Client: The target is a protein-tyrosine-phosphatase from Bacteroidota, or possibly one domain of it.
Target sequence: MPTKIYWIQSFEKNARIGIMPRPRGGDWLEDEISHFKRQNVTLIVSLLENDEVGELDLRKEEVYCLQYGIGFLRFPIKDRDVPVNARGLIQTLLKHLEEGAKIVIHCRMGIGRSAIIAGAVLVSKGYKASAVLTQISEVRGLKVPDTQEQVSWLIGMETHPY
My 68-residue starting minibinder: MELVLLASKIDEDGNRKFYYKTDDGAVVVFEIIDDNILVYSKSGKKRFSNDELDEVLEFYEELLEELQ

The two are predicted to dock like this:
Amino acid sequence: MPTKIYWIQSFEKNARIGIMPRPRGGDWLEDEISHFKRQNVTLIVSLLENDEVGELDLRKEEVYCLQYGIGFLRFPIKDRDVPVNARGLIQTLLKHLEEGAKIVIHCRMGIGRSAIIAGAVLVSKGYKASAVLTQISEVRGLKVPDTQEQVSWLIGMETHPY
Amino acid sequence: MELVLLASKIDEDGNRKFYYKTDDGAVVVFEIIDDNILVYSKSGKKRFSNDELDEVLEFYEELLEELQ
Repeated sequence: MPTKIYWIQSFEKNARIGIMPRPRGGDWLEDEISHFKRQNVTLIVSLLENDEVGELDLRKEEVYCLQYGIGFLRFPIKDRDVPVNARGLIQTLLKHLEEGAKIVIHCRMGIGRSAIIAGAVLVSKGYKASAVLTQISEVRGLKVPDTQEQVSWLIGMETHPY
Repeated sequence: MELVLLASKIDEDGNRKFYYKTDDGAVVVFEIIDDNILVYSKSGKKRFSNDELDEVLEFYEELLEELQ
């Protein structure tokens, strides 16, 4: 069964942002990326650290994205943690959305790290962090993110937006 | 060599960019944004050979080692 994309929000020019758990690795990985292309995904953001990429057999995710015309952005964040500096990432994602991109962000489970990065994009567009986390939790079907530190990081974006 | 370096530059935001060309004219771009990597194709040809993908992966992994 292909990995499910949890689409959170649509924007102008049919742009979208979603989250998901990591795609299946190894022999399944190319089929997963092909499936994302058929759903019109244009940019995949991986938040996995290098050791997670190895463990999950995702080494070729970047080249399969290239093969199917999907942009691939690597931005590692330690599991259950917050980014050190996400300004460049969030600004890049906002720019892609303005151009009509269909962006999917993944970590390991699509619950913690992915939720706060997708959330930060929405908070930067003026949404309230608490409303964003409620919306993402409803879409994902369980409470996001993983830790209170992640919640606090996203709330802090309301007063110090990128 | 399946990929030939066309250009290497630093853009107005300080981001390093590497532009590689295949024999059939596809362009692969690697952007370094705050020590993180964005990879995409700029040209219309879509089908990369296995040798081309292997070279893309080798350069991507060299960048990962450099940025550690």
Where does it sit?

Consultant: Along the target strand running from Gly71 to Phe75, between a helix bearing Glu62, Val63, Leu66 and Gln67 and another bearing Gly88 and Thr92. The binder's fourth strand pairs with that strand, while its own helix covers the target's Glu62 and Val63. All structures and binding changes here are computed, with none measured.

Client: Would Y40M/L57E/L64H improve, impair or maintain binding?

Consultant: It likely impairs it severely. In the binder's helix, Leu57 packs against the target's Arg59 and Leu64 against Arg74. Glu57 shifts to the target's Val63, and His64 finds no steady partner. Although strand residue Met40 gains the target's Gly71, the binder loses Ile37's backbone hydrogen bond and Glu61's salt bridge. Polar replacements may suit those helix positions poorly.

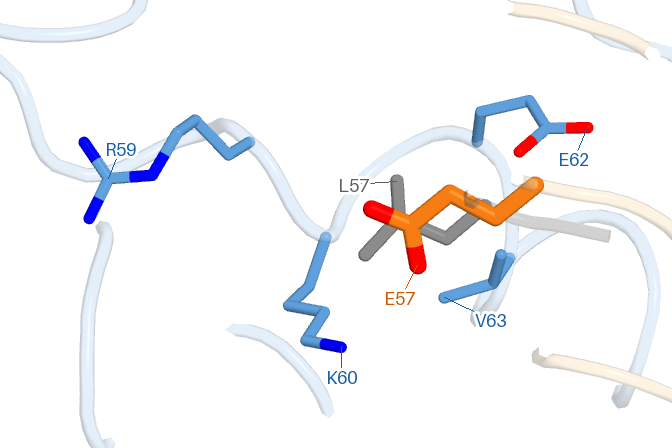
L57E near the target's Arg59, Glu62 and Val63, with the old side chain gray, the new one orange and target residues blue. In every panel, a dashed line is a polar contact in that particular model; the description keeps to bonds found in a majority of the models.

Client: Which way would V39F/E61A move binding?

Consultant: Sharply downward in the prediction, with no reliable bound structure. The binder's Val39 lies against the target's Glu62 and pairs with the Phe72 backbone, where a ring may not fit. Ala61 also cannot keep the salt bridge to the target's Arg59.

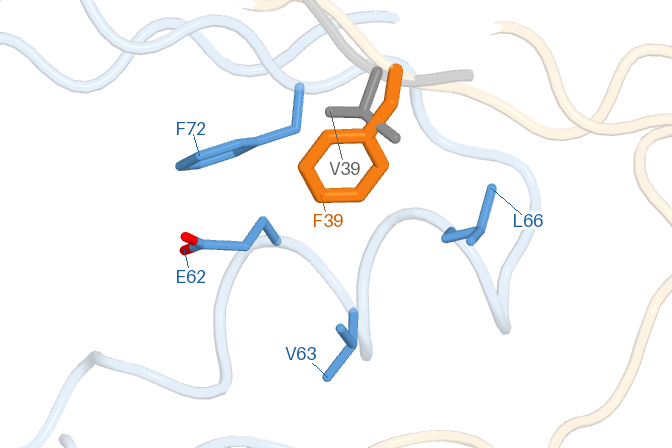
V39F beside the target's Glu62, Leu66 and Phe72.

Client: True or false: V4K/V39L would outperform the running best.

Consultant: True, as modelled, and it becomes the running best. The binder's Leu39 keeps valine's contacts and also reaches the target's Leu66, while the binder's Leu57 picks up Glu62. Position 4 has no steady target contact either way, so I suspect the longer aliphatic side chain at 39 fills the space better, though it is not tested alone.

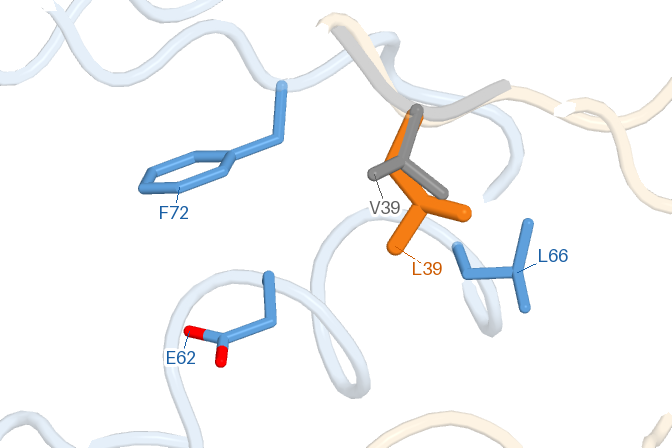
V39L with the target's Glu62, Leu66 and Phe72.

Client: What is your estimate for L38N/L39F/F48L?

Consultant: Binding likely suffers badly, and the complex becomes uncertain. The mutant puts a polar residue where the binder's Leu38 meets the target's Leu73, brings phenylalanine back to 39, and removes the Phe48 loop ring from the target's Leu66 and Gln67. Any of these could be responsible.

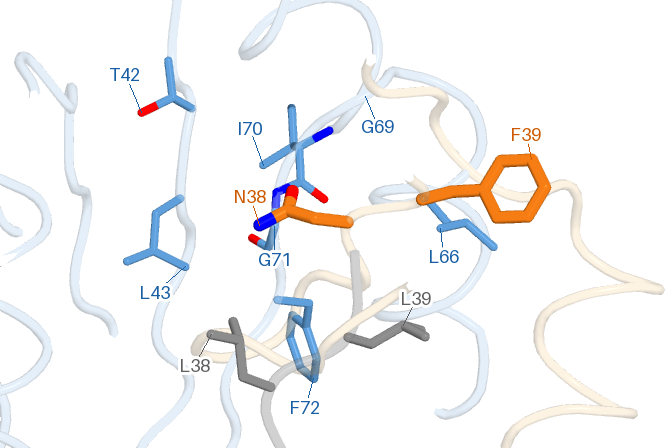
L39F and L38N, overlaid on the earlier pose, near the target's Leu43, Leu66 and Phe72.

Client: In what direction would L38Y/Y60N take it?

Consultant: Far down, by prediction, without a trustworthy placement. Tyrosine adds bulk at binder position 38 beside the target's Leu73, while Asn60 is probably too short to replace the helix tyrosine lying against the target's Glu62 and Phe72.

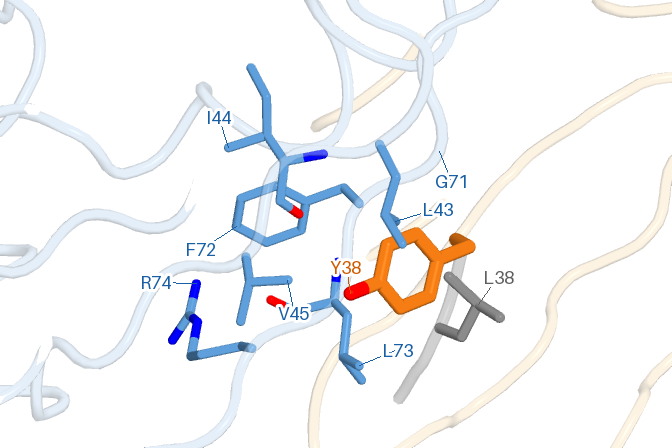
L38Y, overlaid on the earlier pose, near the target's Leu43, Phe72 and Leu73.

Client: Would I37V/S41P/L64M beat the running best?

Consultant: Yes, it is predicted to, and all three substitutions carry forward. The binder's Ser41 only grazes the target's Leu66, whereas Pro41 rests on Leu66 and Gly69. The binder's Tyr60 gains a hydrogen bond to the target's Arg74 backbone, and Met64 brushes Pro76. These gains may outweigh Val37 losing its backbone bond and Leu39 leaving the target's Leu66.

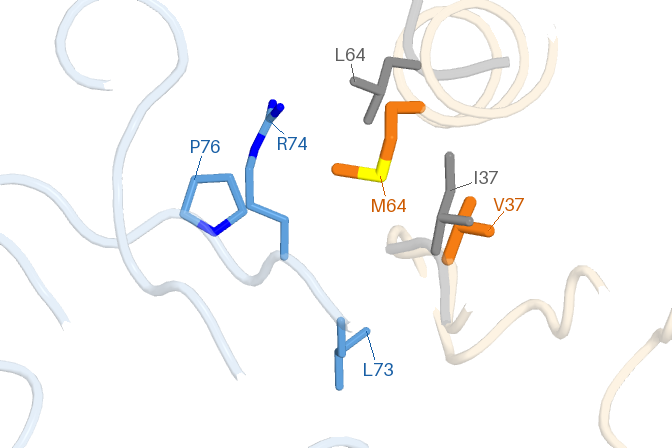
I37V and L64M near the target's Leu73, Arg74 and Pro76.

Client: Does L38F/Y60F help, hurt or change nothing?

Consultant: It likely hurts a great deal. The binder's Phe38 extends beyond the target's Phe72 and Leu73 to Leu43, Gly71 and His96, but wider contact need not mean a better fit. The binder's Phe60 keeps its packing yet lacks the hydroxyl that bonds to the target's Arg74 backbone. Crowding, that lost bond or both may contribute.

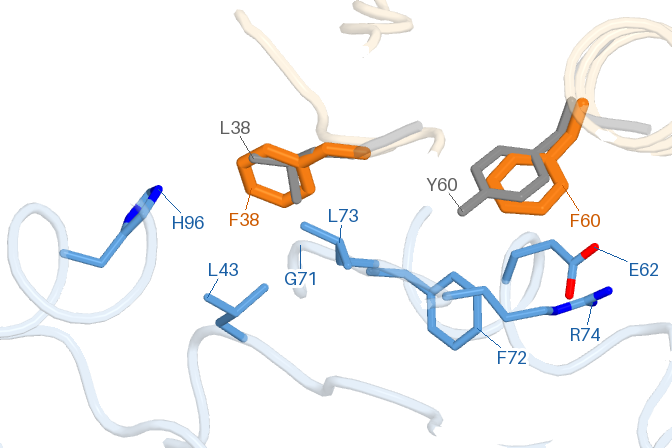
L38F and Y60F among the target's Leu43, Glu62, Phe72, Arg74 and His96.

Client: Where would P41F/R47G/F48S send binding?

Consultant: Steeply downward, in the model. The binder's Arg47 salt-bridges the target's Glu30 and touches Gln67, while Phe48 covers Leu66 and Gln67 and bonds to the latter through its backbone. Gly47 and Ser48 keep none of this, and Phe41 loses the target's Gly69. The loop's grip on that helix appears to matter.

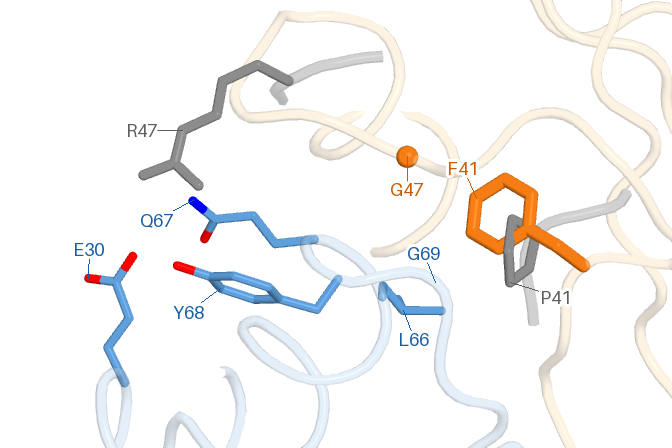
P41F and R47G near the target's Glu30, Leu66, Gln67 and Gly69.

Client: True or false: V37R/L38Y/F48Q would come out ahead.

Consultant: False; it is predicted to fall far behind, with no dependable complex. Bulky side chains at binder positions 37 and 38 may disturb pairing along the target's Phe72 to Arg74, and Gln48 offers the target's Leu66 a polar group in place of a ring.

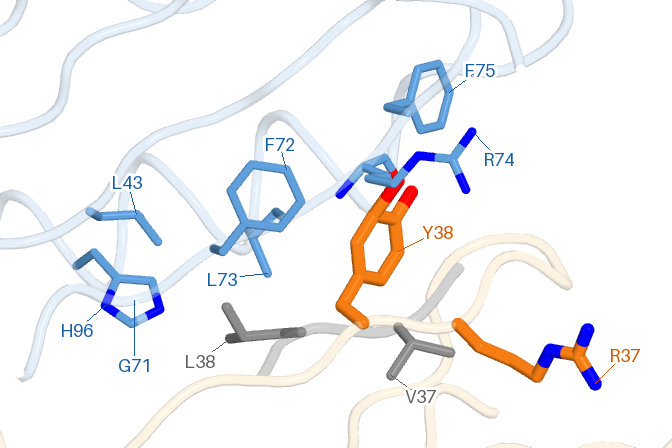
L38Y and V37R along the target's Phe72, Leu73 and Arg74.

Client: How would you rate V37I/F48Y?

Consultant: It likely maintains binding, so the running best stays. The binder's Tyr48 reproduces phenylalanine's contacts with the target's Leu66 and Gln67, suggesting room for a hydroxyl. Ile37 regains the backbone bond to the target's Arg74 while the binder's Tyr60 loses its own, perhaps an even trade.

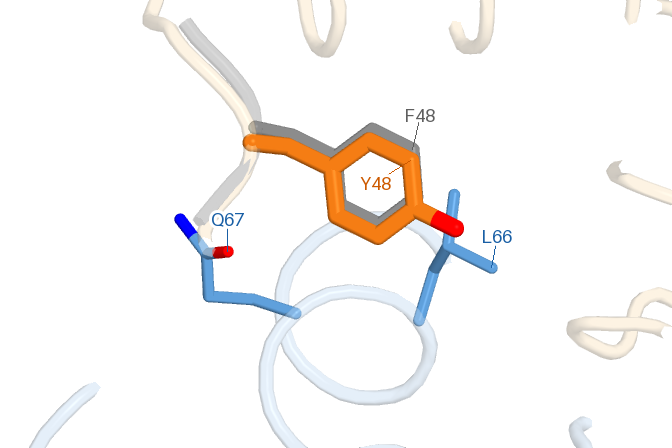
F48Y against the target's Leu66 and Gln67.

Client: Which way, if any, for Y40L/R47E/L57F?

Consultant: Strongly downward, as computed. The binder's Glu47 reverses the charge that pairs with the target's Glu30, and neighbouring Phe48 loses its backbone bond. Phe57 trades the target's Arg59 for Val63 and Leu66, and Leu40 reaches His96. The new contacts apparently cannot offset the losses.

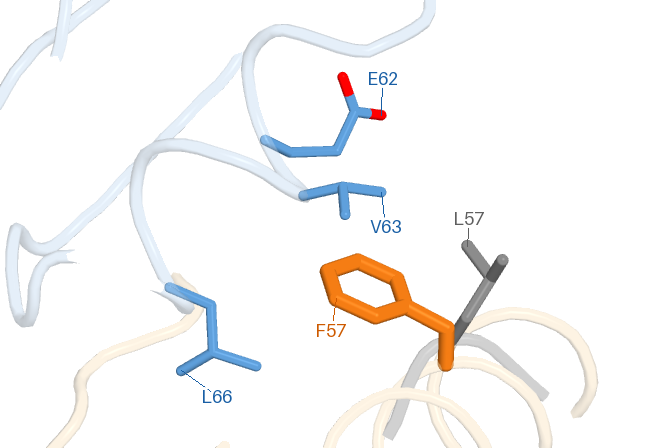
L57F near the target's Glu62, Val63 and Leu66, with the old binder overlaid on the new pose.

Client: Would R47L/L57V outperform the running best?

Consultant: No, it is expected to do much worse, and its placement is unclear. Leucine at binder position 47 cannot form the salt bridge to the target's Glu30, and Val57, shorter and less suited to a helix, may not reach the target's Arg59 and Glu62.

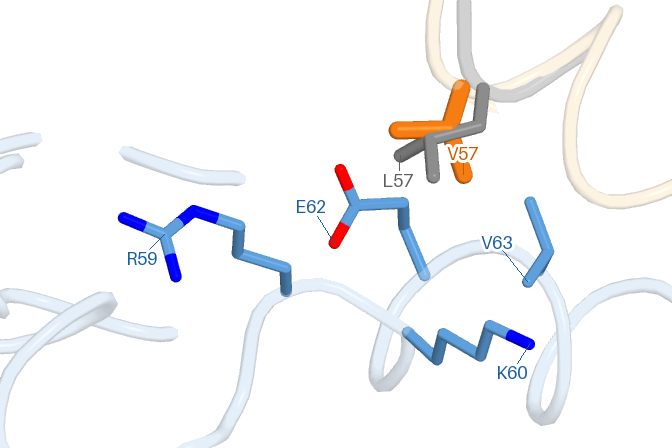
L57V near the target's Arg59, Glu62 and Val63.

Client: Is L38R/F48W a gain, a loss or neutral?

Consultant: Likely a heavy loss, with no convincing bound arrangement. Arg38 puts a binder charge against the target's nonpolar Phe72 and Leu73. Trp48 stays aromatic but may be too large beside the target's Leu66 and Gln67.

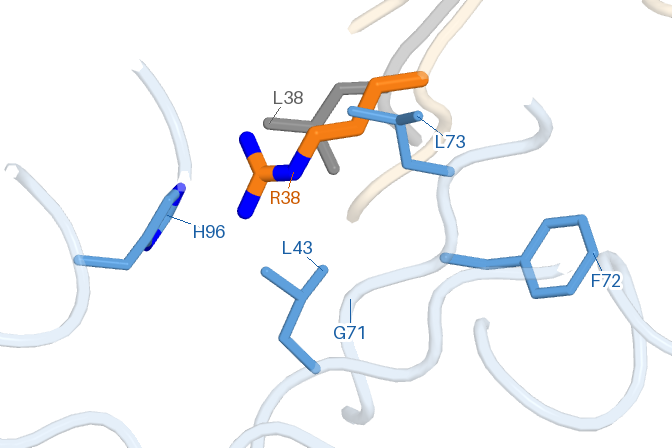
L38R near the target's Phe72, Leu73 and His96.

Client: In what direction would D34E/L39A/Y40Q shift binding?

Consultant: Well downward, by prediction. The binder's loop residue Asp34 hydrogen-bonds to the target's Gly88 backbone, which the longer Glu34 only skims. Ala39 keeps the strand pairing and Gln40 stays marginal, but the binder's Val56 and Leu57 lose the target's Leu66 and Glu62 respectively. A smaller residue at 39 may leave that helix less supported.

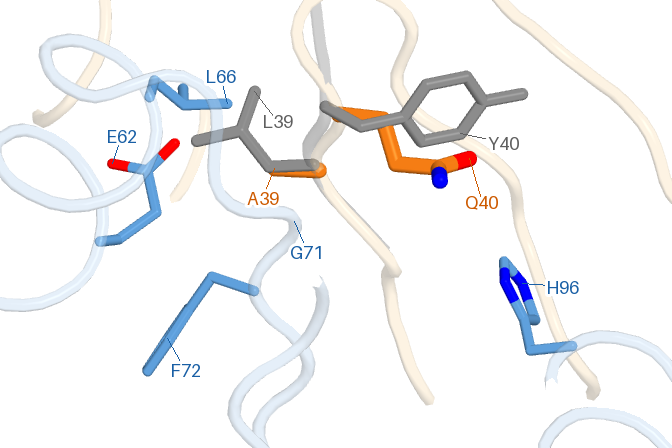
L39A and Y40Q near the target's Glu62, Leu66, Gly71 and Phe72.

Client: True or false: L53K/Y60W would do better.

Consultant: False; it models as far worse, without a settled position. The binder's Leu53 covers the target's Val63, a hydrophobic spot that probably disfavors lysine. Trp60 must also fit a larger ring against the target's Glu62 and Phe72, without tyrosine's hydroxyl.

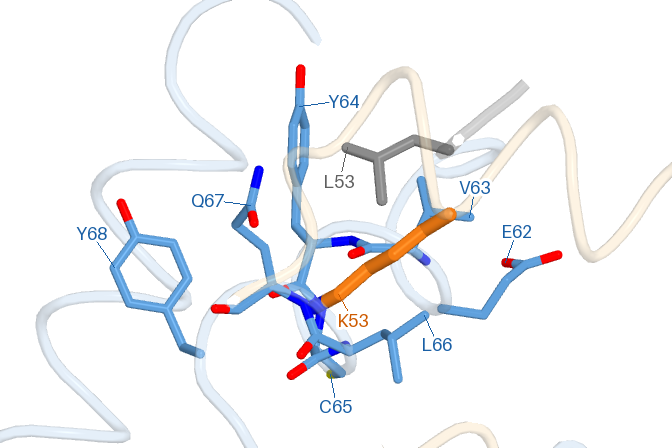
L53K, overlaid on the earlier pose, near the target's Val63, Leu66 and Gln67.

Client: What do you expect from I33D/L53M/V56I?

Consultant: Likely much weaker binding, and the model cannot place it reliably. Asp33 introduces charge where the binder's isoleucine lies on the target's Gly88 and Thr92. Met53 and Ile56 look milder, but could alter the fit over the target's Val63 and Leu66.

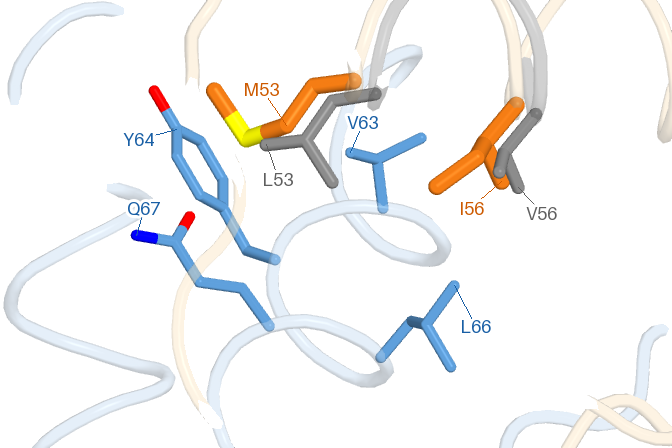
L53M and V56I beside the target's Val63 and Leu66.

Client: Which way would A7E/N36G move it?

Consultant: Upward, in the prediction, making this the running best. Binder position 7 has no steady target contact before or after. Gly36 gives up asparagine's packing on the target's Phe75, but the binder's Asp34 now rests on Phe75 and Gly88 and adds a bond to the Leu89 backbone. Glycine may let that loop settle closer, though the substitutions are not separated. The binder's Arg47 loses its salt bridge, so that seems dispensable.

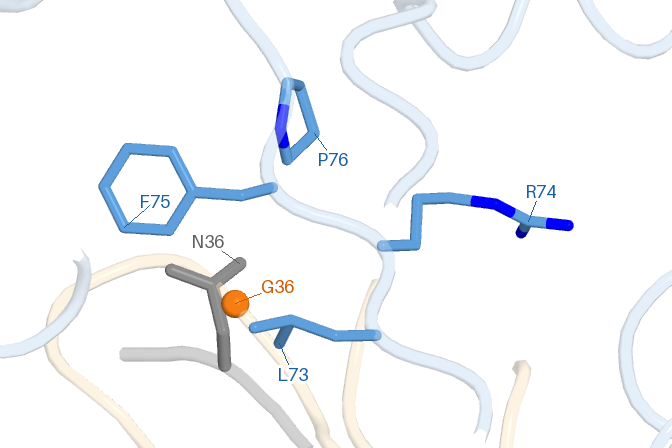
N36G near the target's Leu73, Arg74 and Phe75.

Client: Would V37I/F48L surpass the running best?

Consultant: No, it is predicted to trail badly. At binder position 37, valine and isoleucine now both bond to the target's Arg74 backbone. Leu48 keeps the target's Leu66 but loses both packing and hydrogen bond to Gln67. Since V37I is tolerated alongside F48Y, the missing ring is the likelier cause.

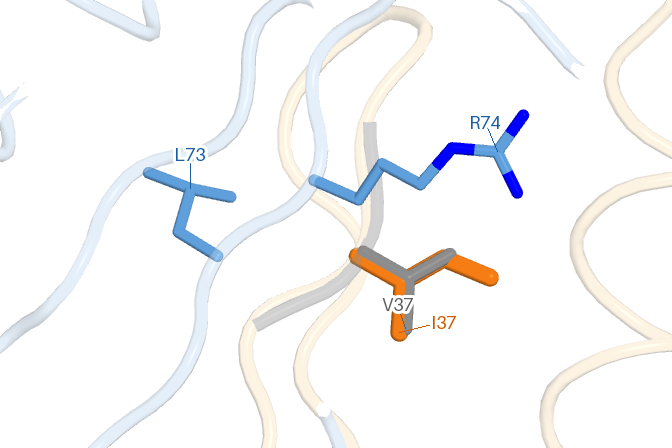
V37I beside the target's Leu73 and Arg74.

Client: Would I33V/L53M/V56R improve, impair or maintain binding?

Consultant: It likely impairs it greatly, leaving the complex unresolved. The binder's Val33 offers less surface to the target's Gly88 and Thr92, and Arg56 brings a long, charged side chain to Val63 and Leu66, beside the new Met53. I suspect the arginine most, but cannot isolate it.

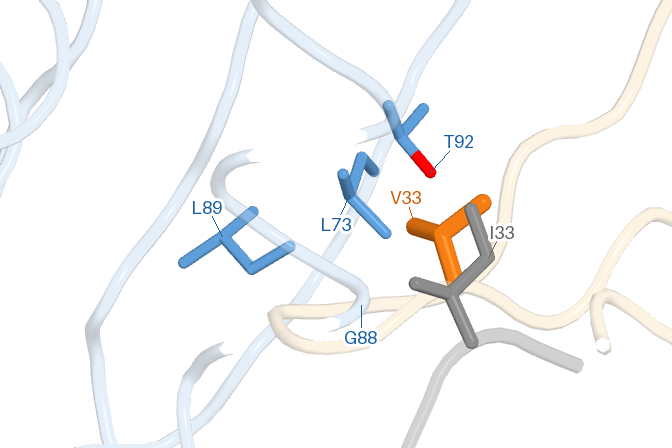
I33V, overlaid on the earlier pose, near the target's Gly88, Leu89 and Thr92.

Client: Which design is best overall?

Consultant: The one carrying V4K/A7E/N36G/I37V/V39L/S41P/L64M. Its predicted binding is far better than the start's, and its interface is modelled with confidence.
Final sequence: MELKLLESKIDEDGNRKFYYKTDDGAVVVFEIIDDGVLLYPKSGKKRFSNDELDEVLEFYEELMEELQ

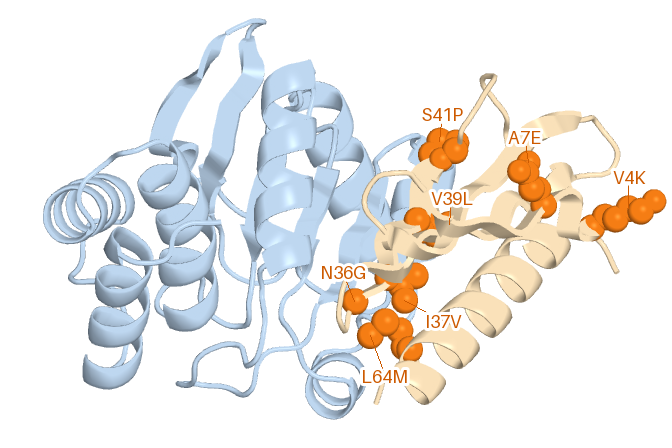
The final complex, with the target pale blue, the binder pale orange and side chains that differ from the start as orange spheres.

Client: So what does this target want from a binder?

Consultant: The predictions favor a strand paired with the target's Phe72 and Arg74 backbone, carrying valine or isoleucine at binder position 37, leucine at 38 and 39, and proline at 41. Over the target's Val63 and Leu66, they favor the binder's aliphatic Leu53 and Val56, with phenylalanine or tyrosine at 48 also holding Gln67 alongside Arg47.

In the binder's helix, they favor Leu57 and Glu61 facing the target's Arg59, Tyr60 against Glu62, Phe72 and Arg74, and Met64 by Pro76. Near the target's Gly88, they favor the binder's Ile33 for packing and Asp34 for hydrogen bonds to the backbone, with a small Gly36 nearby.

They disfavor rings at binder positions 38 and 39, charge on the hydrophobic contacts at 33, 38, 53 and 56, losing the ring at 48, and replacing Leu57 or Tyr60. Because every mutant combines substitutions, each single-position preference remains an inference.